Client: My target is a PD-(D/E)XK endonuclease-like domain-containing protein from the Parcubacteria group. Its site combines helices, strands and adjoining loops.

The target sequence is: MRQERLIQLSPSSLSLYLECPKCFWLYKEKGIHRPKQTFALQNNFDAILKKYFDKFREMNKIPPELNGKIEGELFKNQELLNKWRNALNPALIYKHPEYNFMLVGGIDDCLFDGEYYIPIDFKTTGSNNFHFNSERYYQHQLDIYNFLLESNGYKTKKIAYLVYYKPEEVIANGVIQFQIAVKKMGTSDERAKKLFEEGIKTLQGPAPKSHSECQYCSWGNENI

My starting minibinder, 63 residues long, is: MKKRFKVEYMPVDDDFDENYDVEKLLELYDFDKMTSDFIILLMDKNGKFGIVVLVKKSDGEED

This is the structural model for those sequences.
Amino acid sequence: MRQERLIQLSPSSLSLYLECPKCFWLYKEKGIHRPKQTFALQNNFDAILKKYFDKFREMNKIPPELNGKIEGELFKNQELLNKWRNALNPALIYKHPEYNFMLVGGIDDCLFDGEYYIPIDFKTTGSNNFHFNSERYYQHQLDIYNFLLESNGYKTKKIAYLVYYKPEEVIANGVIQFQIAVKKMGTSDERAKKLFEEGIKTLQGPAPKSHSECQYCSWGNENI
Amino acid sequence: MKKRFKVEYMPVDDDFDENYDVEKLLELYDFDKMTSDFIILLMDKNGKFGIVVLVKKSDGEED
């Protein structure tokens, strides 16, 4: 095996693996991407939410929409949280002990209950049924966040919170109303490690077959 | 008027319009028809952001 560079995997790249192993392989091995579907409002709102939570952290409070719905309080060390948020120089990492692969991730915010760290992940979604699909879409991501915290010496209690902000109405003059939902999720370090291993094994082999429901593989060109 | 919601306001940007009339904005809402907690994202004329949070009051807080 000839593998001189360190390959990074993340919750987003492993989401791609779960959706279609062939798309994942094409992305990581050949640099071939799905058509981009980035929404500017979602990116801007995530940044606004981070500032919003930071204001409450400064006041030693939690955002009122979380009252009675979460355990612990906002993690107070802003400098460390900023490192955990940094996508350019990830601080939450796990290097595979045998292969030249690294699992990385960034969290949106974190709670602390006096002993345990509890990740918070913000979700902006237009789906009316967003509560019912949390496990299908986000379980692996939350598993990875807790696993990465543990791997970097931060104790967890194997839970995380999804905080959904669903845009419901655009009122003129720069006013947007959001419905809020908070979902507590149990996590597993073993599921995170297993998924990371599956991603590694897939990249060490030939191009895999598409997931039967994948609608994107024609974009990847079967000639590769 | 009895309100079913506790209201809290946070200027997210430090220089958000300090004179933004949150009470006038809230007059647009029929709180008796609102069934969940929600936030309102505000953008002032200079593109700065604030957030109004509306959380249902617990039973027994106000009639």

Consultant: Every structure and binding effect discussed here is a prediction, not a measurement. The binder's second strand pairs with the target backbone at Gly174, Ile176 and Phe178. Its first and third strands meet a helical surface that includes target Tyr52, Phe56 and Pro64.

Client: What does p.Ile51Ala, in the binder's third strand, do?

Consultant: It is predicted to be harmful. Ile51 rests against target Tyr52, and with alanine no reliable binding arrangement emerges. A methyl group is probably too short to cover that aromatic ring.

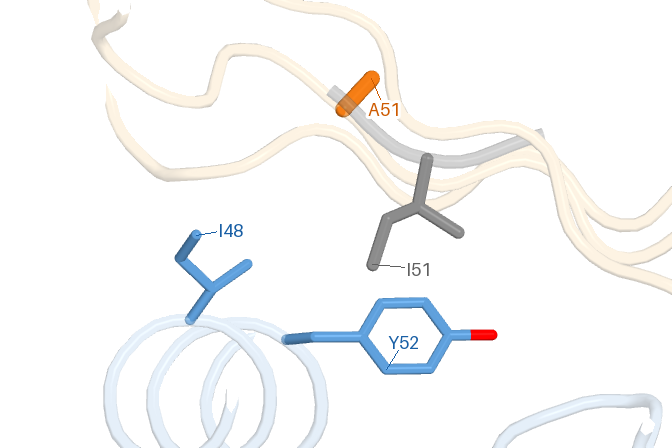
The p.Ile51Ala variant is overlaid on the earlier pose near target Ile48 and Tyr52, with the old side chain gray, the new one orange and target residues blue. These views use one predicted model apiece and draw its polar contacts as dashes; the text follows the consensus of the predictions, so the two can differ.

Client: And p.Leu41Trp, in the second strand?

Consultant: This mutation is also predicted to be harmful. Leu41 sits among target Phe45, Ile48 and Phe178 while its backbone pairs with Ile176. The variant cannot be placed confidently, suggesting that an indole is too bulky for this hydrophobic pocket.

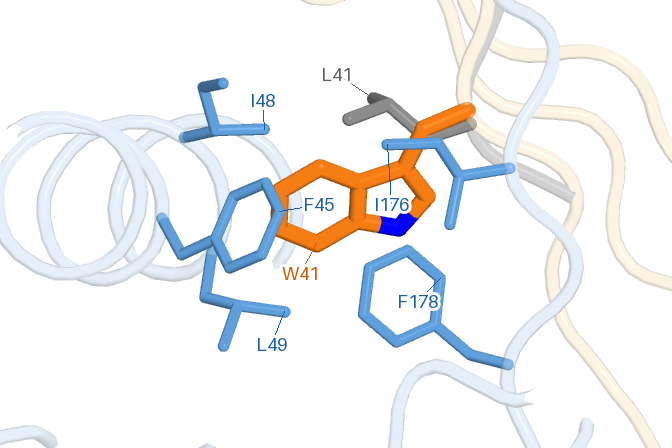
Target Phe45, Ile48, Ile176 and Phe178 appear with p.Leu41Trp.

Client: What about its neighbor, p.Ile40Leu?

Consultant: That is predicted to be very helpful, and the variant becomes the parent sequence, the one we build on and compare against. Ile40 only grazes target Val175, Ile176 and Gln177, whereas leucine settles against Val175 and Gln177. Branching farther from the backbone seems to put the same nonpolar bulk within better reach.

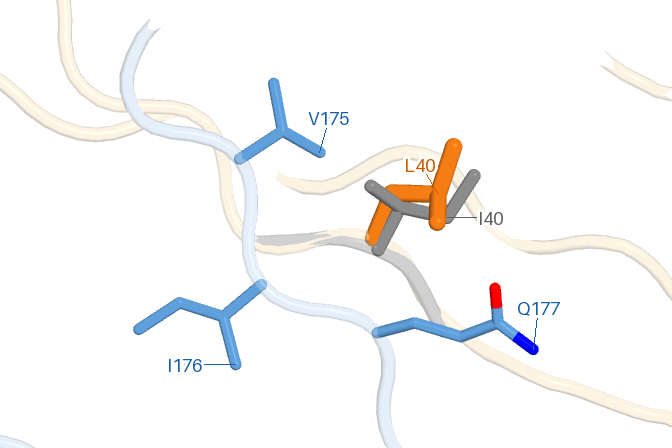
Here p.Ile40Leu is shown with target Val175, Ile176 and Gln177.

Client: How does p.Val53Asn fare in the third strand?

Consultant: The prediction is that it is harmful. Val53 touches target Tyr52, Pro64 and Glu65. Asparagine keeps Pro64 and hydrogen-bonds to Tyr52, while binder Val55 picks up Glu65. The new bond may not repay the cost of partly burying an amide.

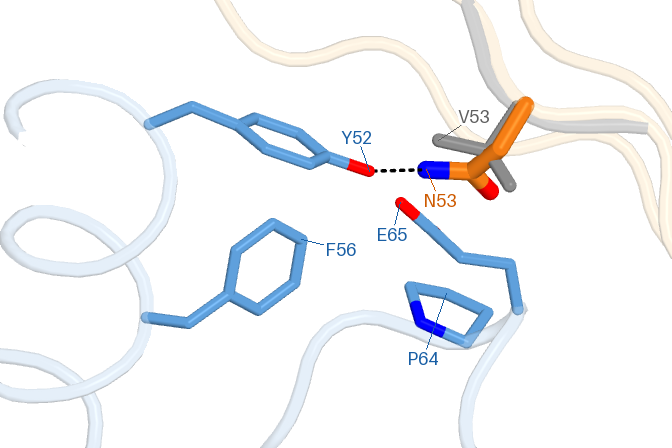
This view places p.Val53Asn beside target Tyr52, Pro64 and Glu65.

Client: And p.Val53Ser at the same position?

Consultant: Serine is predicted to be helpful and joins Leu40 in the parent sequence. It gives up target Tyr52, keeps Pro64 and hydrogen-bonds to Glu65, which also gains contact with binder Ile39 and Val55. Since asparagine is polar too, the benefit probably depends on a small hydroxyl reaching a suitable partner.

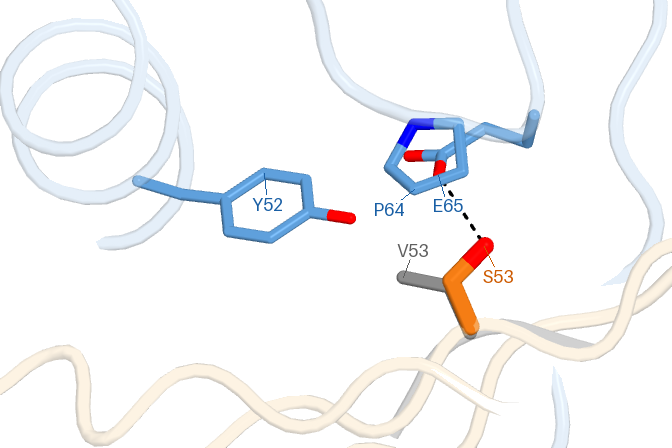
Target Tyr52, Pro64 and Glu65 are drawn around p.Val53Ser.

Client: What happens with p.Glu8Tyr in the first strand?

Consultant: It is predicted to be very harmful. Glu8 lies against target Phe56 and Pro64, but the tyrosine variant has no dependable docked position. A rigid ring may not fit where the flexible glutamate does.

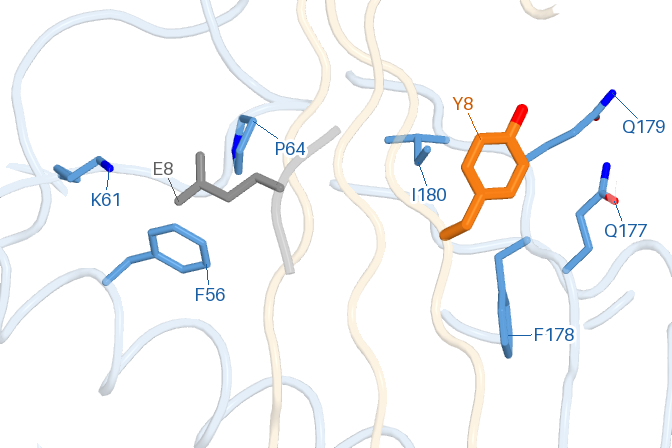
The p.Glu8Tyr variant is laid onto the earlier pose, with target residues including Phe56 and Pro64.

Client: What about p.Phe38Gly in the second strand?

Consultant: Removing the ring is predicted to be harmless, with no real gain, so the parent sequence stays. Phe38 leans on target Gln177, while glycine only skims the surface. New interactions may compensate: binder Lys33 forms a salt bridge with target Glu169, binder Ser36 hydrogen-bonds to Gln179, and binder Asp37 pairs with the backbone of Ile180.

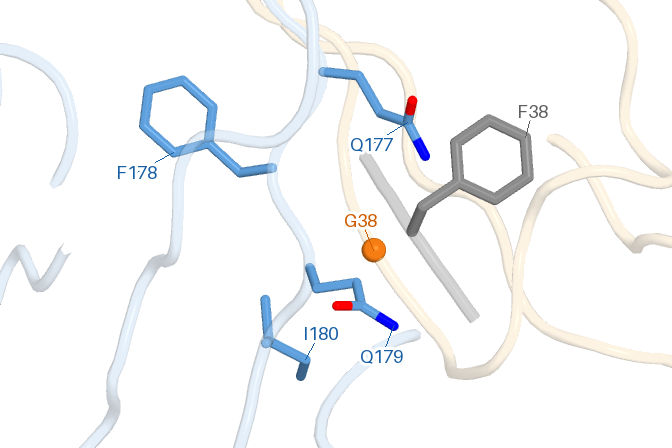
Target Gln177 through Ile180 accompany p.Phe38Gly.

Client: And p.Leu25Val, in the binder's helix?

Consultant: Predicted to be harmless, it leaves things level and is not kept. Both side chains touch target Val175, so the shorter hydrophobic group appears sufficient.

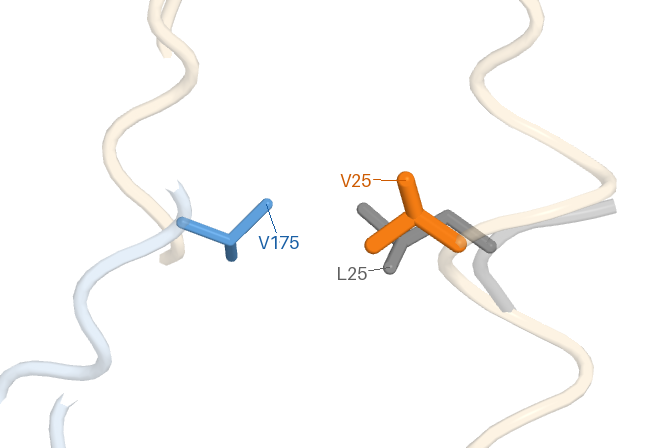
Here p.Leu25Val is drawn with target Val175.

Client: How does the loop mutation p.Tyr29Val do?

Consultant: It too is predicted to be harmless, without displacing the parent sequence. Tyrosine's hydrogen bond to target Gln177 disappears, and valine hardly reaches Ile171. Binder Met34 now meets Gln177, and binder Leu40 trades Val175 for Ile171, perhaps balancing the loss.

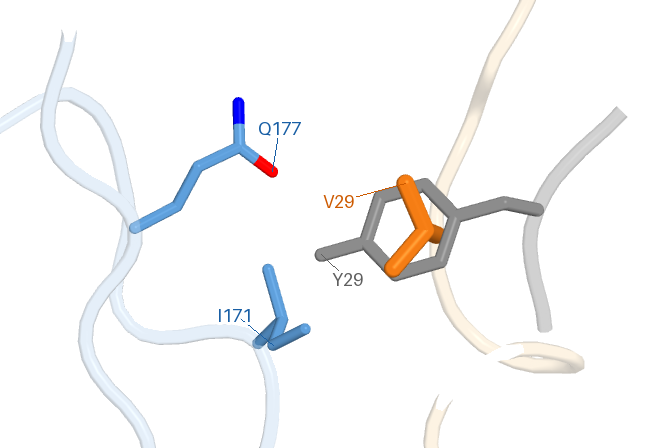
Target Ile171 and Gln177 are shown with p.Tyr29Val.

Client: What if it is p.Tyr29Ile instead?

Consultant: Again the change is predicted to be harmless but no better, so Tyr29 stays. Isoleucine makes no lasting target contact, and binder Met34 again covers target Gln177. Tyrosine's hydrogen bond looks dispensable.

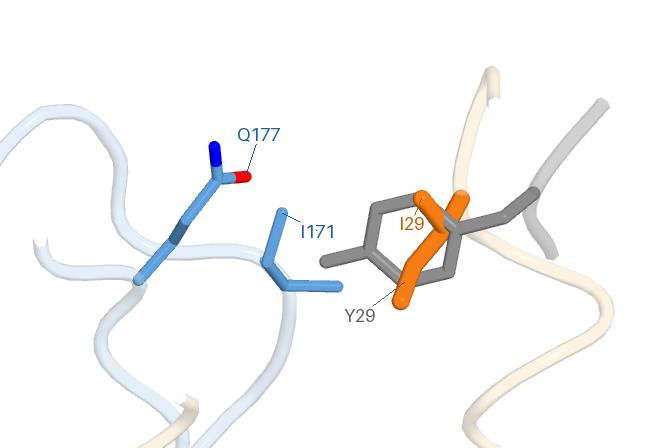
This close-up shows p.Tyr29Ile with target Ile171 and Gln177.

Client: What comes of p.Glu8Ile + p.Leu25Tyr + p.Phe38Leu + p.Ile39Phe?

Consultant: Together they are predicted to be harmful. Ile8 and Leu38 retain their predecessors' contacts, Tyr25 adds target Ala172, and Phe39, in the second strand, adds Tyr52. However, binder Ser53 loses both Pro64 and its hydrogen bond to Glu65, and binder Leu40 loses Val175. Added bulk may push those contacts apart, though no single mutation can be blamed.

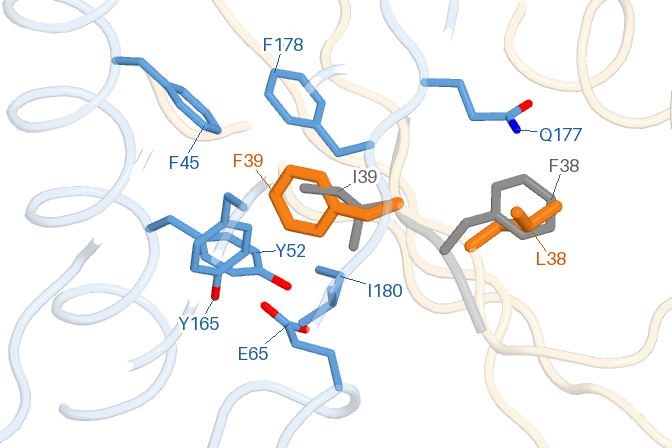
The mutations p.Ile39Phe + p.Phe38Leu appear with target residues including Tyr52, Glu65, Gln177 and Phe178.

Client: And p.Met34Val + p.Met43Phe + p.Phe49Trp + p.Ile51Val?

Consultant: This round is predicted to be very harmful. In the parent sequence, loop residue Met34 brushes target Gln177, second-strand Met43 pairs with the Gly174 backbone, and third-strand Phe49 and Ile51 cover Ile48 and Tyr52. The variant yields no trustworthy complex. Larger rings and a shortened residue 51 could spoil the fit, but their effects cannot be separated.

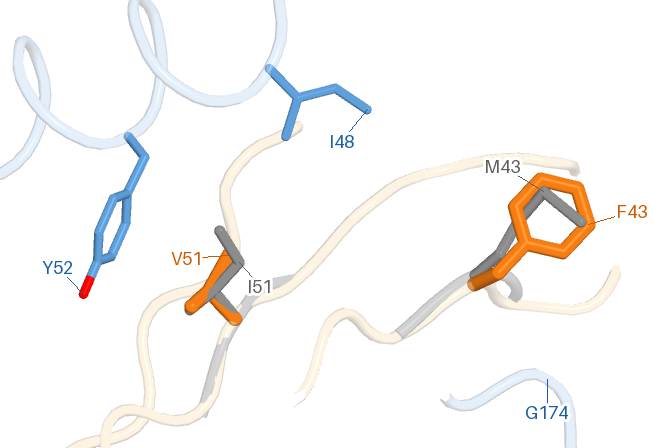
Target Ile48, Tyr52 and Gly174 are drawn with p.Met43Phe + p.Ile51Val.

Client: What does p.Ile51Tyr do alone?

Consultant: Tyrosine there is predicted to be very harmful. Isoleucine's contact with target Tyr52 gives way to an uncertain placement of the binder. With alanine also unfavorable, this position seems to need a medium-sized nonpolar side chain.

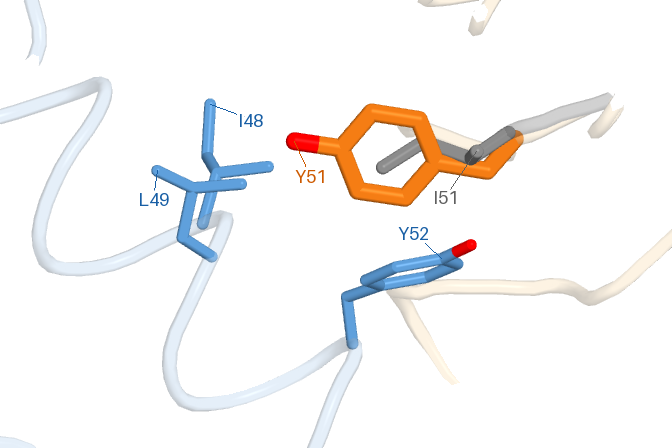
Here p.Ile51Tyr appears beside target Ile48, Leu49 and Tyr52.

Client: How about p.Glu8Thr + p.Leu25Val + p.Tyr29Leu + p.Phe38Gly?

Consultant: The combination is predicted to be helpful, and all four enter the parent sequence. Thr8 keeps target Pro64 but drops Phe56, and Val25 keeps Val175. Leu29 exchanges the Gln177 hydrogen bond for nonpolar contact with Ile171, which binder Leu28 also reaches. Gly38 releases Gln177, binder Ser36 and Asp37 again bond to target Gln179 and Ile180, and binder Leu40 loses Val175. Val25 and Gly38 are each neutral alone, so the gain may come from the other two or from their combined effect.

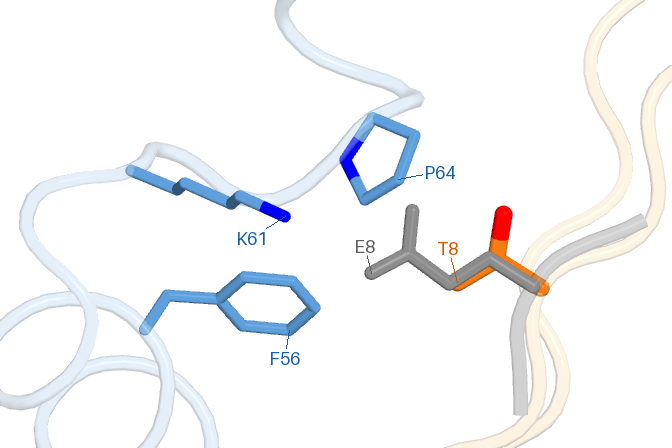
The mutation p.Glu8Thr is shown with target Phe56, Lys61 and Pro64.

Client: And p.Ile39Val?

Consultant: It is predicted to be harmless, offering no advantage, so Ile39 stays. Valine preserves the contacts with target Glu65, Tyr165, Phe178 and Ile180, including backbone pairing with Phe178. Isoleucine's extra carbon apparently adds little.

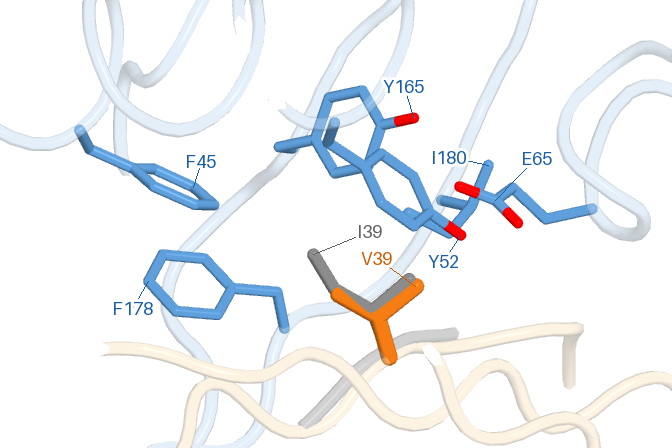
Target Glu65, Tyr165, Phe178 and Ile180 are among the residues drawn with p.Ile39Val.

Client: Which design comes out best overall?

Consultant: The one carrying p.Glu8Thr + p.Leu25Val + p.Tyr29Leu + p.Phe38Gly + p.Ile40Leu + p.Val53Ser. It is predicted to be far better than the start, with a confidently modelled interface.

Its sequence is: MKKRFKVTYMPVDDDFDENYDVEKVLELLDFDKMTSDGILLLMDKNGKFGIVSLVKKSDGEED

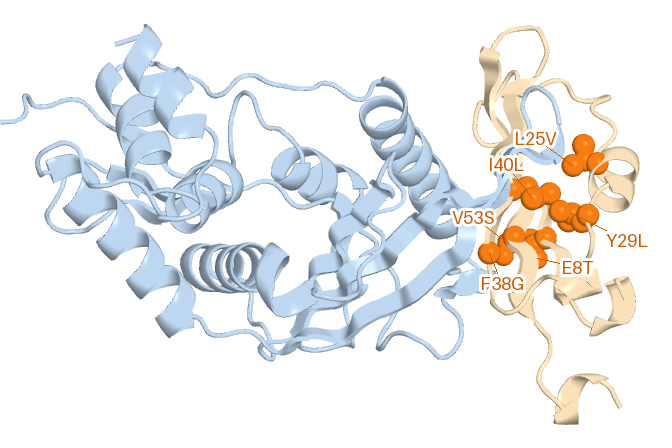
The whole final complex shows the target in pale blue, the binder in pale orange and side chains that differ from the start as orange spheres.

Client: So what does this target want from a binder?

Consultant: The predictions favor backbone pairing from binder positions 37, 39, 41 and 43 to target Ile180, Phe178, Ile176 and Gly174. Along that stretch they favor isoleucine or valine at 39 and leucine at 40 and 41, with Leu40 giving the largest single gain. Against the helical surface, they favor binder Ile51 on target Tyr52 and a small hydroxyl at 53 bonding to target Glu65. Salt bridges from binder Asp13, Asp14 and Asp37 to target Lys51, Lys55 and Lys69 persist, though no round tests them.

Binder positions 25, 29 and 38 tolerate smaller side chains. The predictions argue against large aromatics at 8, 41 and 51, alanine at 51, and asparagine at 53.